# Substitutions in an antibody Fv directed at a cupin domain

The target was a cupin type-2 domain-containing protein from Actinomycetes.

Target sequence: MAGHDPLTLASTLAPFDFQTLAPFNDSAFCFFYGDKLPASDWELHPDTDELLLILRGKVTVEILTDTDSHRIPLTAGQFVIVPKGHWHRHLDVDHVVELFYTPGTTIESTAEDPRTA

Starting Fv, with heavy (HC) and light (LC) chains each numbered sequentially: VH: QVQLVQSGAEVKKPGSSVKVSCKASGGSLSKGPLSWVRQAPGQGLEWMGWIIPVNGMTNYAQKFQGRVIITADESSNTAYMELNSLKSEDTAVYYCAKWYVESEVDDDDETYKYSSIWGQGTMVTVSS VL: DIVLTQTPLSLPVSLGDQASISCRSSQSVSGGFRGNGLHWYLQKPGQSPKLLIYKISNRASGVPDRFSGSGSGTDFTLKISRVEAEDLGVYFCSQYRGWPGVTFGAGTKLELK

A model of the two together, with the target as the first chain:
């Protein structure tokens, strides 16, 4: 067993890329490195909650409820839990290294508002 | 230019083990993941697992979990794949492979482009 | 596991033809924060495979511009605008989205009529 260091491993990634970090239960912890990026497409995980933890840089995570949008700015040391069944996306990515744990299936949408599609 | 050179062909009996080596030259093994992929005669490609050499972290395909051990030795710039409890269906060519990231500077912008390097393949034949 | 289904399994062509190869995934491998995890490899006769297209549409280093990739969601296409003799071989699509691992399609053999 060993400690993991995603910040050191990020040097092996091109911007806008990801890598598996460690297995965990039926899935894995992964990390992502993004430089300066436009808004991502929408994602939804129907069966599982998702952990997004910021190790470096900044990002805003937008999470939709049935009627509202919540924009959550995050910097290093901060995290958010995306509840299952909620559309979300990344905004304002700025040199981010992000640990994420996203077990299960992902559904994606390019719609402006994925709740109405 | 990075090259991956693999150890030579092997003939094995069922129930035994094989350890194939993959040595990098012209560059460092430590940058990014290295995968092992096999190809049975006349068949397609089957991913076995990868390793990140700098810290030894591995990810194995479910089919091989418990039978495959992938390691790397940074001092010799060499990765290894050991497959245990061999069966006749393990007869295949075994490849090591890496993606490489190149940066390009054009009009003061830096962009990234991937390439791949594959070893020449190692034939492992399992027969009684 | 994400299953990749390639069609056709064999594609006979004449040199100079346009060629088109399809890859369909059992679940989405494009879009979102993880990027586009669909890739193409070419294995020429007697050689190791080589990366041709990564992340749906990006040509790997040294790949000629007659190769293009496209698609989204579960449906992806590799096109060769004018087939040359050096393009003959087996084309594999491949995916990786972090977990559980990498998978490959069964391959499409591009061969002369």
């Amino acid at each position: 067993m060993a400690g993991h260091d995603p910040l050191t491993l990020a040097s092996t990634l091109a911007p806008f890329d990801f890598q598996t970090l460690a297995p965990f239960n039926d899935s894995a912890f992964c990390f992502f490195y993004g430089d300066k990026l436009p808004a991502s497409d929408w994602e939804l995980h129907p069966d599982t909650d998702e952990l997004l933890l910021i190790l470096r840089g900044k990002v805003t995570v937008e999470i939709l409820t049935d009627t509202d949008s919540h924009r959550i700015p995050l910097t290093a040391g901060q995290f958010v839990i995306v509840p299952k069944g909620h559309w979300h996306r990344h905004l304002d990515v700025d040199h981010v290294v992000e640990l994420f744990y996203t077990p299960g299936t992902t559904i994606e949408s390019t719609a402006e508002d994925p709740r109405t599609a | 230019q990075v090259q991956l050179v693999q150890s030579g062909a092997e003939v094995k009996k069922p129930g035994s083990s094989v350890k194939v080596s993959c040595k990098a030259s012209g560059g460092s093994l430590s940058k990014g993941p290295l995968s092992w992929v096999r190809q049975a005669p006349g068949q397609g490609l089957e991913w076995m697992g990868w390793i990140i050499p700098v810290n030894g972290m591995t990810n194995y395909a479910q089919k091989f979990q418990g039978r495959v051990i992938i390691t790397a030795d940074e001092s010799s710039n060499t990765a290894y794949m050991e497959l245990n409890s061999l069966k006749s269906e393990d007869t295949a060519v075994y490849y090591c492979a890496k993606w490489y990231v190149e940066s390009e500077v054009d009009d003061d912008d830096e962009t990234y482009k991937y390439s791949s390097i594959w070893g020449q393949g190692t034939m492992v034949t399992v027969s009684s | 596991d994400i299953v990749l289904t390639q069609t056709p399994l064999s594609l006979p062509v004449s040199l100079g033809d346009q060629a088109s190869i399809s890859c369909r995934s059992s679940q989405s491998v494009s879009g979102g924060f993880r990027g586009n995890g669909l890739h193409w490899y070419l294995q020429k006769p007697g050689q190791s495979p080589k990366l041709l297209i990564y992340k749906i549409s990006n040509r790997a280093s040294g790949v000629p511009d007659r190769f293009s990739g496209s698609g989204s969601g579960t449906d992806f296409t590799l096109k060769i605008s004018r087939v040359e003799a050096e393009d003959l071989g087996v084309y594999f699509c491949s995916q990786y989205r972090g977990w559980p691992g990498v998978t490959f399609g069964a391959g499409t053999k591009l061969e002369l009529k």

All structures and binding outcomes were computational predictions, and none was measured by experiment.

## 1. HC N59→R + LC F33→N

HC N59 had no stable target contact, whereas LC F33 lay against target F32 and H90 and hydrogen-bonded through its backbone to target E43. The variant ranked far worse than the starting design and could not be placed reliably on the target. Lost aromatic packing was a plausible cause, although the HC arginine may have contributed.

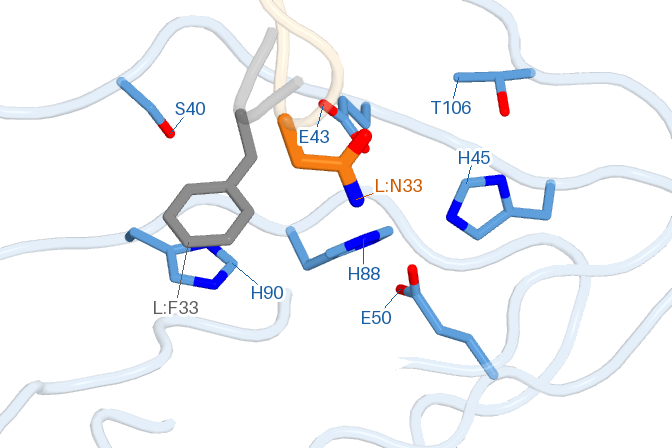
LC F33→N overlaid on the earlier pose, with the old side chain gray, the new one orange and target residues, including E43 and H90, blue. Here and below, any dashes link polar atoms that lie close in one sampled model; some don't hold up in repeat predictions, and the text doesn't count them.

## 2. LC F33→N + LC K55→N + LC W99→Q

Besides the LC F33 ring, this variant replaced LC K55, which hydrogen-bonded to the target F16 backbone, and LC W99, which covered target P23, S27 and A28. Predicted affinity fell sharply. No dependable binding mode emerged, possibly because small polar amides could not replace the broad surfaces of the rings.

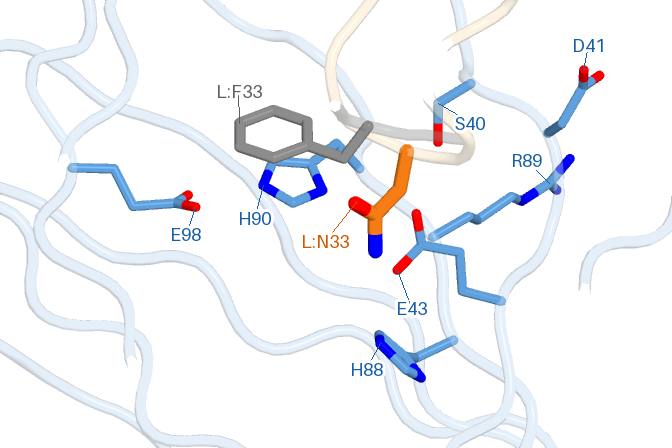
LC F33→N with target S40, E43 and H90.

## 3. HC N55→Q + LC F33→M + LC Y96→H

HC N55 grazed target L9, LC F33 met target F32 and H90, and LC Y96 rested on target F18 while hydrogen-bonding to target T20. The calculation disfavored the combination and left its placement uncertain. Methionine and histidine may have fitted less well than the original rings, but their effects could not be separated.

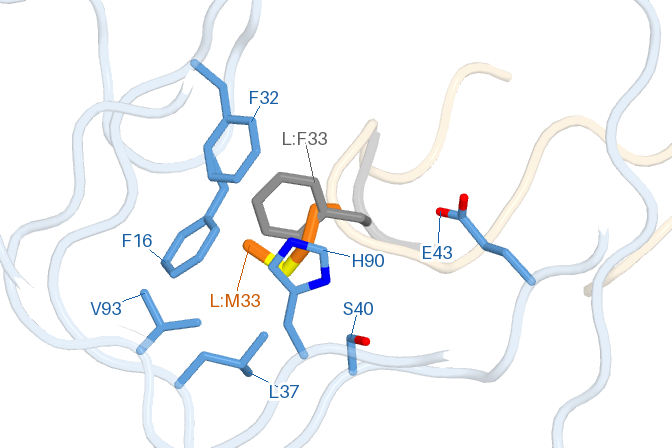
LC F33→M with target F32, L37 and H90.

## 4. LC R34→V + LC Y96→P

LC R34 leaned on target F100, and LC Y96 engaged target F18 and T20. The variant came out far behind in the prediction, with no trustworthy pose. Valine has little reach, and proline both removes the tyrosine hydroxyl and constrains the backbone, so either could have been responsible.

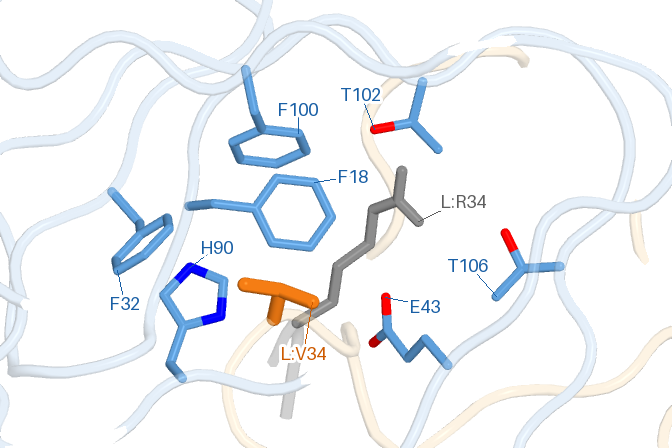
LC R34→V with target F18, F32 and F100.

## 5. HC V101→D

HC V101, in CDR-H3, touched target A14. This single substitution underperformed in silico. Its contacts could not be assigned with confidence, but a carboxylate beside an alanine methyl group would probably shed water without gaining a polar partner.

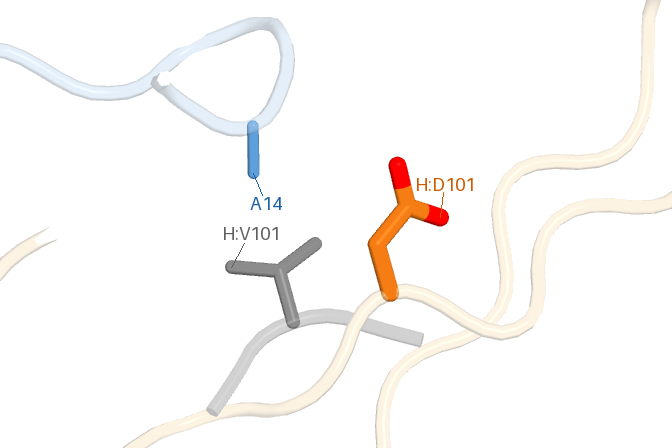
HC V101→D with target A14.

## 6. HC W50→M + LC R34→Q + LC G98→S

HC W50 lay across target Q19 and T20, LC R34 contacted target F100, and the LC G98 backbone hydrogen-bonded to target T20. The variant was strongly disfavored by the calculation. Without a credible pose, the cause remained open, with lost tryptophan surface and reduced backbone freedom in CDR-L3 among the candidates.

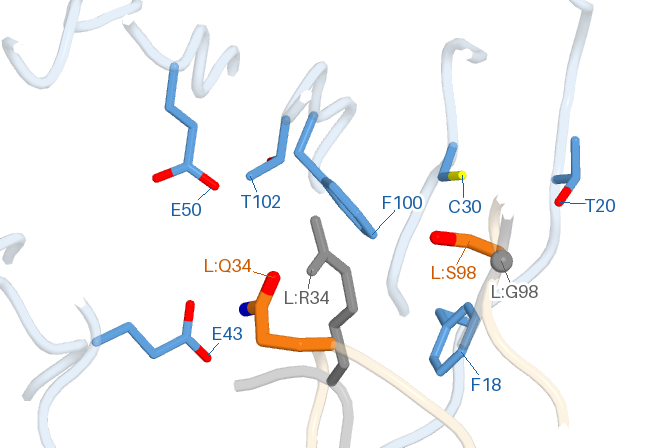
LC R34→Q + LC G98→S overlaid on the earlier pose, with target F18, T20 and F100.

## 7. LC R34→I + LC W99→L

Aliphatic side chains replaced LC R34, beside target F100, and LC W99, beside target P23, S27 and A28. The pair ranked much worse, leaving the starting design as the current lead. The modeled complex was unreliable, but the result suggested that hydrophobicity alone was insufficient at one or both sites.

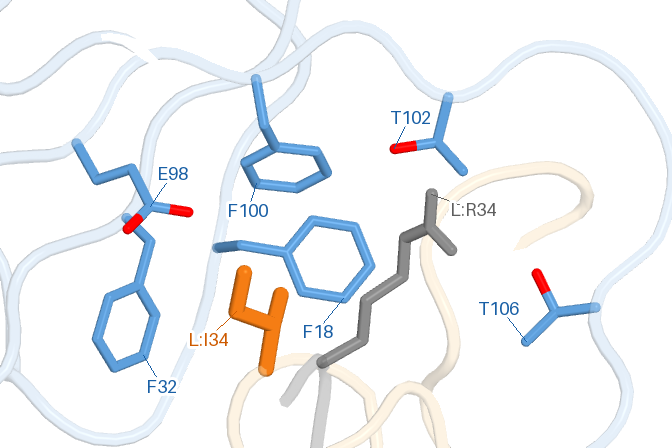
LC R34→I with target F32, E98 and F100.

## 8. LC R34→H + LC W99→Y

The same positions, facing target F100 and the target patch of P23, S27 and A28, received aromatic side chains. Predicted affinity rose, and the variant became the current lead.

LC H34 kept the contact with target F100, added target F32 and hydrogen-bonded to target E98. LC Y99 settled against target D26, S27 and A28. Histidine plausibly suited a site that mixes aromatic and acidic groups, while tyrosine preserved a flat packing face. Neither substitution was tested alone.

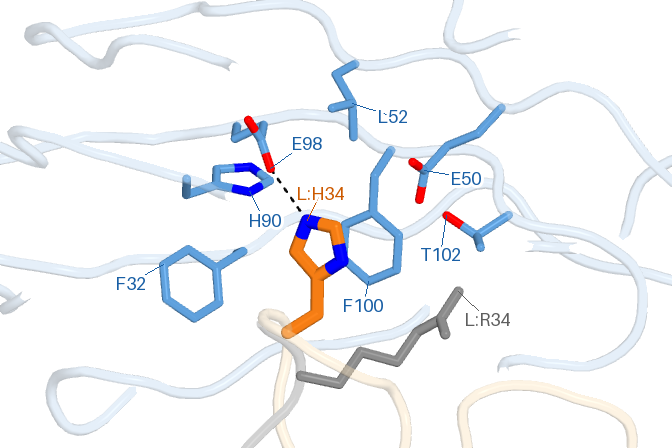
LC R34→H with target F32, E98 and F100.

## 9. LC G98→R

LC G98, in CDR-L3, held target T20 through a backbone hydrogen bond. Arginine here put the variant far behind the current lead in the prediction. No convincing pose was found, perhaps because the loop could not accommodate a large side chain while staying close to the target strand.

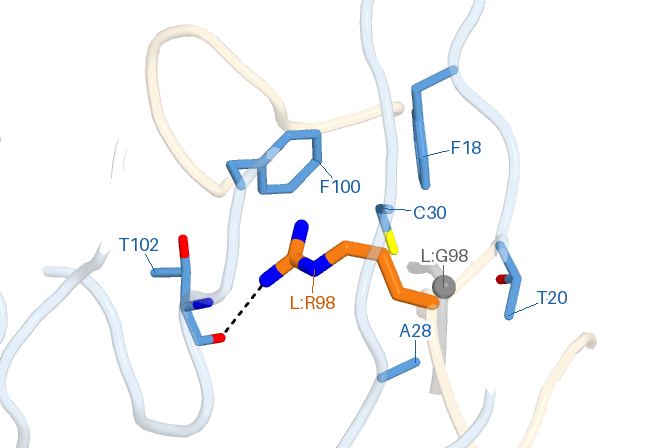
LC G98→R with target F18, T20 and C30.

## 10. HC P33→S + LC F33→L

In the current lead, HC P33 contacted target Q19, and LC F33 sat among target F32, L37, S40, H90 and V93, its backbone bonded to target E43. The variant ranked worse.

HC S33 made no persistent contact. LC L33 stayed in the pocket and reached target F16, but lost target V93 and the backbone bond. LC H34 gained hydrogen bonds to target E43 and E50, while CDR-H3 lost its packing against target L13. Leucine may have been an imperfect substitute for the ring, although the serine could also have mattered.

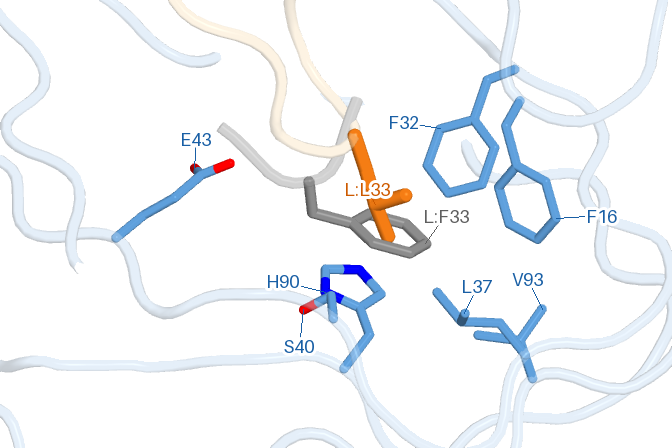
LC F33→L with target F32, L37, H90 and V93.

## 11. HC I52→F

HC I52, in CDR-H2, rested against L9 of a target helix. The variant outperformed the current lead in silico and replaced it.

HC F52 reached target L13 and Q19 as well as L9. Nearby, HC V54 met target T8 and T12, and HC G32 formed a backbone-to-backbone hydrogen bond with target T12. The larger ring appeared to seat the HC loops more snugly on the helix, outweighing contacts lost by HC P33, HC V101 and HC Y114.

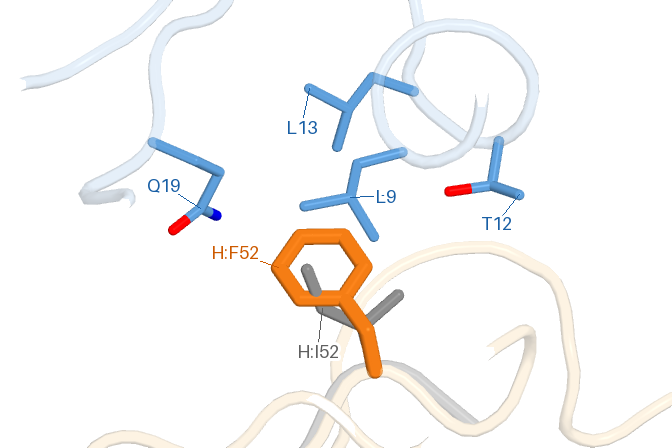
HC I52→F with target L9, T12, L13 and Q19, the earlier binder overlaid on the new pose.

## 12. LC G98→R

This substitution recurred in the background containing HC F52, where the LC G98 backbone still bonded to target T20. Predicted affinity fell. LC R98 lost that bond without finding a lasting partner, and LC Y99 lost contact with target D26. As in variant 9, arginine probably disturbed the fit of the loop.

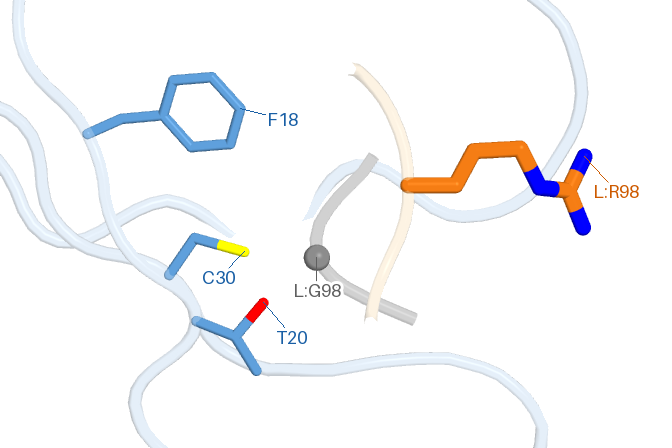
LC G98→R with target F18, T20 and C30.

## 13. HC P33→S + LC G37→Y + LC Y96→R

HC P33 now only brushed target L13 and Q19, and LC G37 had no consistent contact. LC Y96 lay against target F18 and Q19, with hydrogen bonds to target Q19 and T20. The calculation favored this variant, and all three substitutions were carried forward.

LC R96 formed a salt bridge with target D17, lay along target F18 and hydrogen-bonded to its backbone. LC Y37 also met target F18. The backbone bond to target T20 passed from LC G98 to LC R97, which also bonded to the target T102 backbone, while LC Y99 lost target D26 and S27. Charge pairing and fuller coverage of target F18 were likely contributors, though no substitution was isolated. HC S33 made only glancing contact with target Q19.

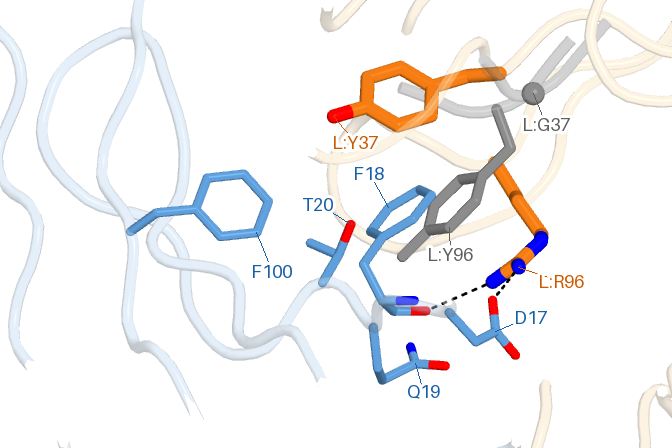
LC Y96→R + LC G37→Y with target D17, F18, Q19 and T20.

## 14. LC H34→R + LC R97→G

LC H34 engaged target F32, F100 and E98, while LC R97 lay against target F18 and C30 and bonded to target T20 and T102. The variant ranked far worse than the current lead.

LC R34 retained the packing and formed salt bridges with target E43, E50 and E98, but LC G97 kept only the backbone bond to target T20. LC R96 also lost its bond to target F18. The new salt bridges apparently could not offset the missing LC R97 side chain, the cost of burying charge, or both.

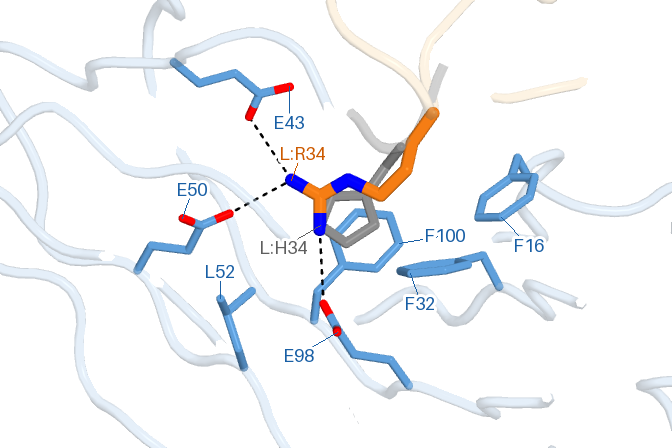
LC H34→R with target E43, E50, E98 and F100.

## 15. HC N55→D + LC R97→L + LC Y99→G

HC N55 skimmed target T8 and L9, LC R97 spanned target F18, T20, C30 and T102, and LC Y99 covered target T20, A22 and P23. Predicted affinity fell steeply.

HC D55 and LC G99 made only marginal contacts, and LC L97 held none consistently. Added packing by HC W50 and HC F52 seemingly did not compensate for so much lost CDR-L3 contact.

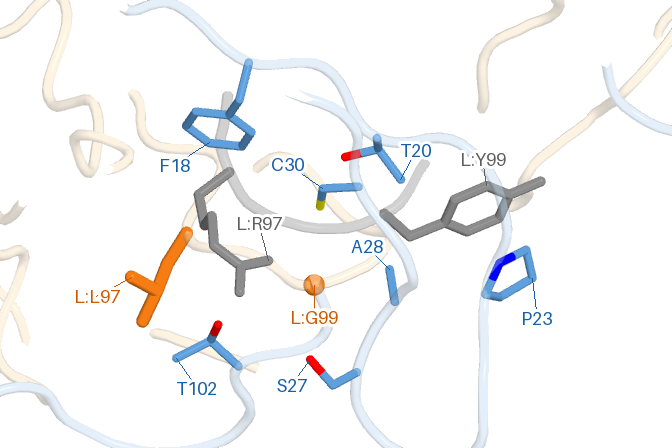
LC R97→L + LC Y99→G with target F18, T20, P23 and C30.

## 16. HC G32→S + HC N59→Y + HC Y112→G

The HC G32 backbone hydrogen-bonded to target T12, HC N59 lightly touched target T20 and L21, and HC Y112 rested on target P15. The variant underperformed by a wide margin in silico.

The pose shifted. HC S32 touched target T12 without the hydrogen bonds, HC Y59 found no stable partner, and HC G112 scarcely reached target A14 and P15. Losing the backbone bonds, the ring against proline, or both may have loosened the HC in the modeled complex.

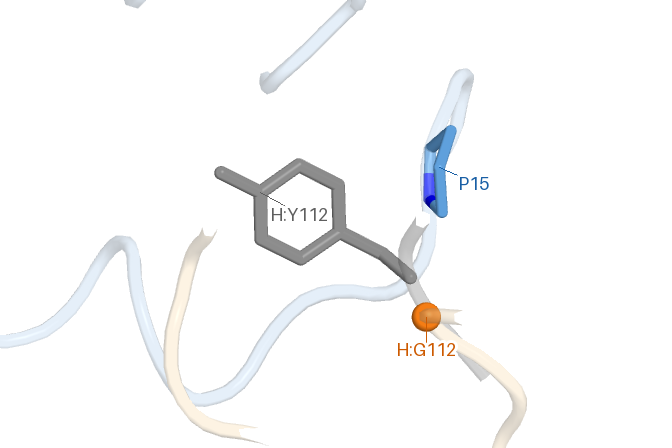
HC Y112→G with target P15, the earlier binder overlaid on the new pose.

## 17. HC M57→I + LC R97→S

HC M57 contacted target L9 and L21, and LC R97 linked target F18, T20, C30 and T102. This pair came out far behind in the prediction.

HC I57 met target H4 instead, LC S97 only grazed target F18 and T20, and LC Y99 lost target T20 and A22. One or both replacements probably lacked the necessary reach. Every variant that removed LC R97 fared much worse, although each carried other substitutions.

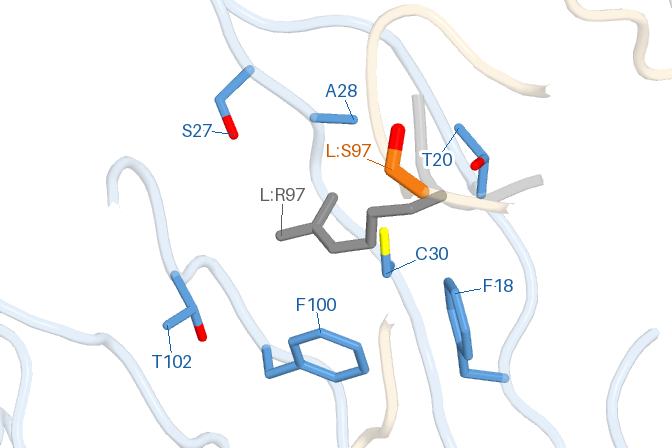
LC R97→S with target F18, T20, C30 and T102.

## The final design and what the predictions favored

Variant 13 was the best design overall, carrying HC P33→S + HC I52→F + LC R34→H + LC G37→Y + LC Y96→R + LC W99→Y. It ranked far better than the starting design, and its interface was predicted with moderate confidence.

Final sequence: VH: QVQLVQSGAEVKKPGSSVKVSCKASGGSLSKGSLSWVRQAPGQGLEWMGWIFPVNGMTNYAQKFQGRVIITADESSNTAYMELNSLKSEDTAVYYCAKWYVESEVDDDDETYKYSSIWGQGTMVTVSS VL: DIVLTQTPLSLPVSLGDQASISCRSSQSVSGGFHGNYLHWYLQKPGQSPKLLIYKISNRASGVPDRFSGSGSGTDFTLKISRVEAEDLGVYFCSQRRGYPGVTFGAGTKLELK

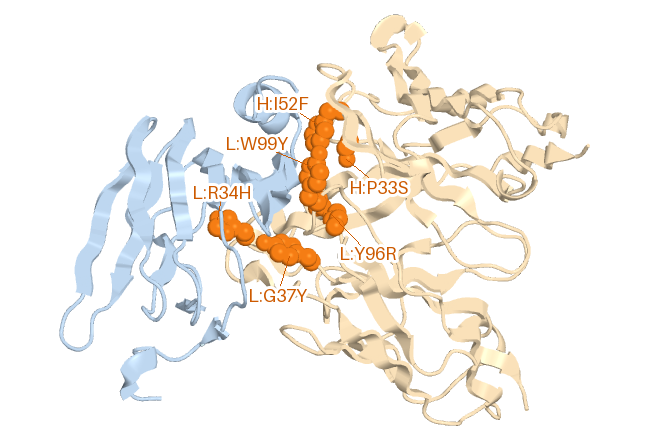
The final complex, with the target pale blue, the binder pale orange and side chains that differ from the start as orange spheres.

On the LC, the predictions favored aromatic side chains in CDR-L1: LC F33 in the pocket around target F32 and H90, LC H34 beside target F100 and E98, and LC Y37 on target F18. In CDR-L3 they favored long side chains able to pack and hydrogen-bond, with LC R96 pairing with target D17 and LC R97 reaching target T102, together with glycine at LC 98 and a ring at LC 99.

On the HC, they favored a large aromatic residue at HC 52, against target L9 and Q19. Nonpolar contacts from HC W50, HC V54, HC M57, HC V101 and HC Y112 supported it, as did the backbone bonds from HC G32 to target T12.

The clearest changes to avoid were aspartate at HC 101 and arginine at LC 98, each disfavored on its own. Combined substitutions also argued, less directly, against removing interface rings or shortening LC R97, even when new contacts appeared elsewhere.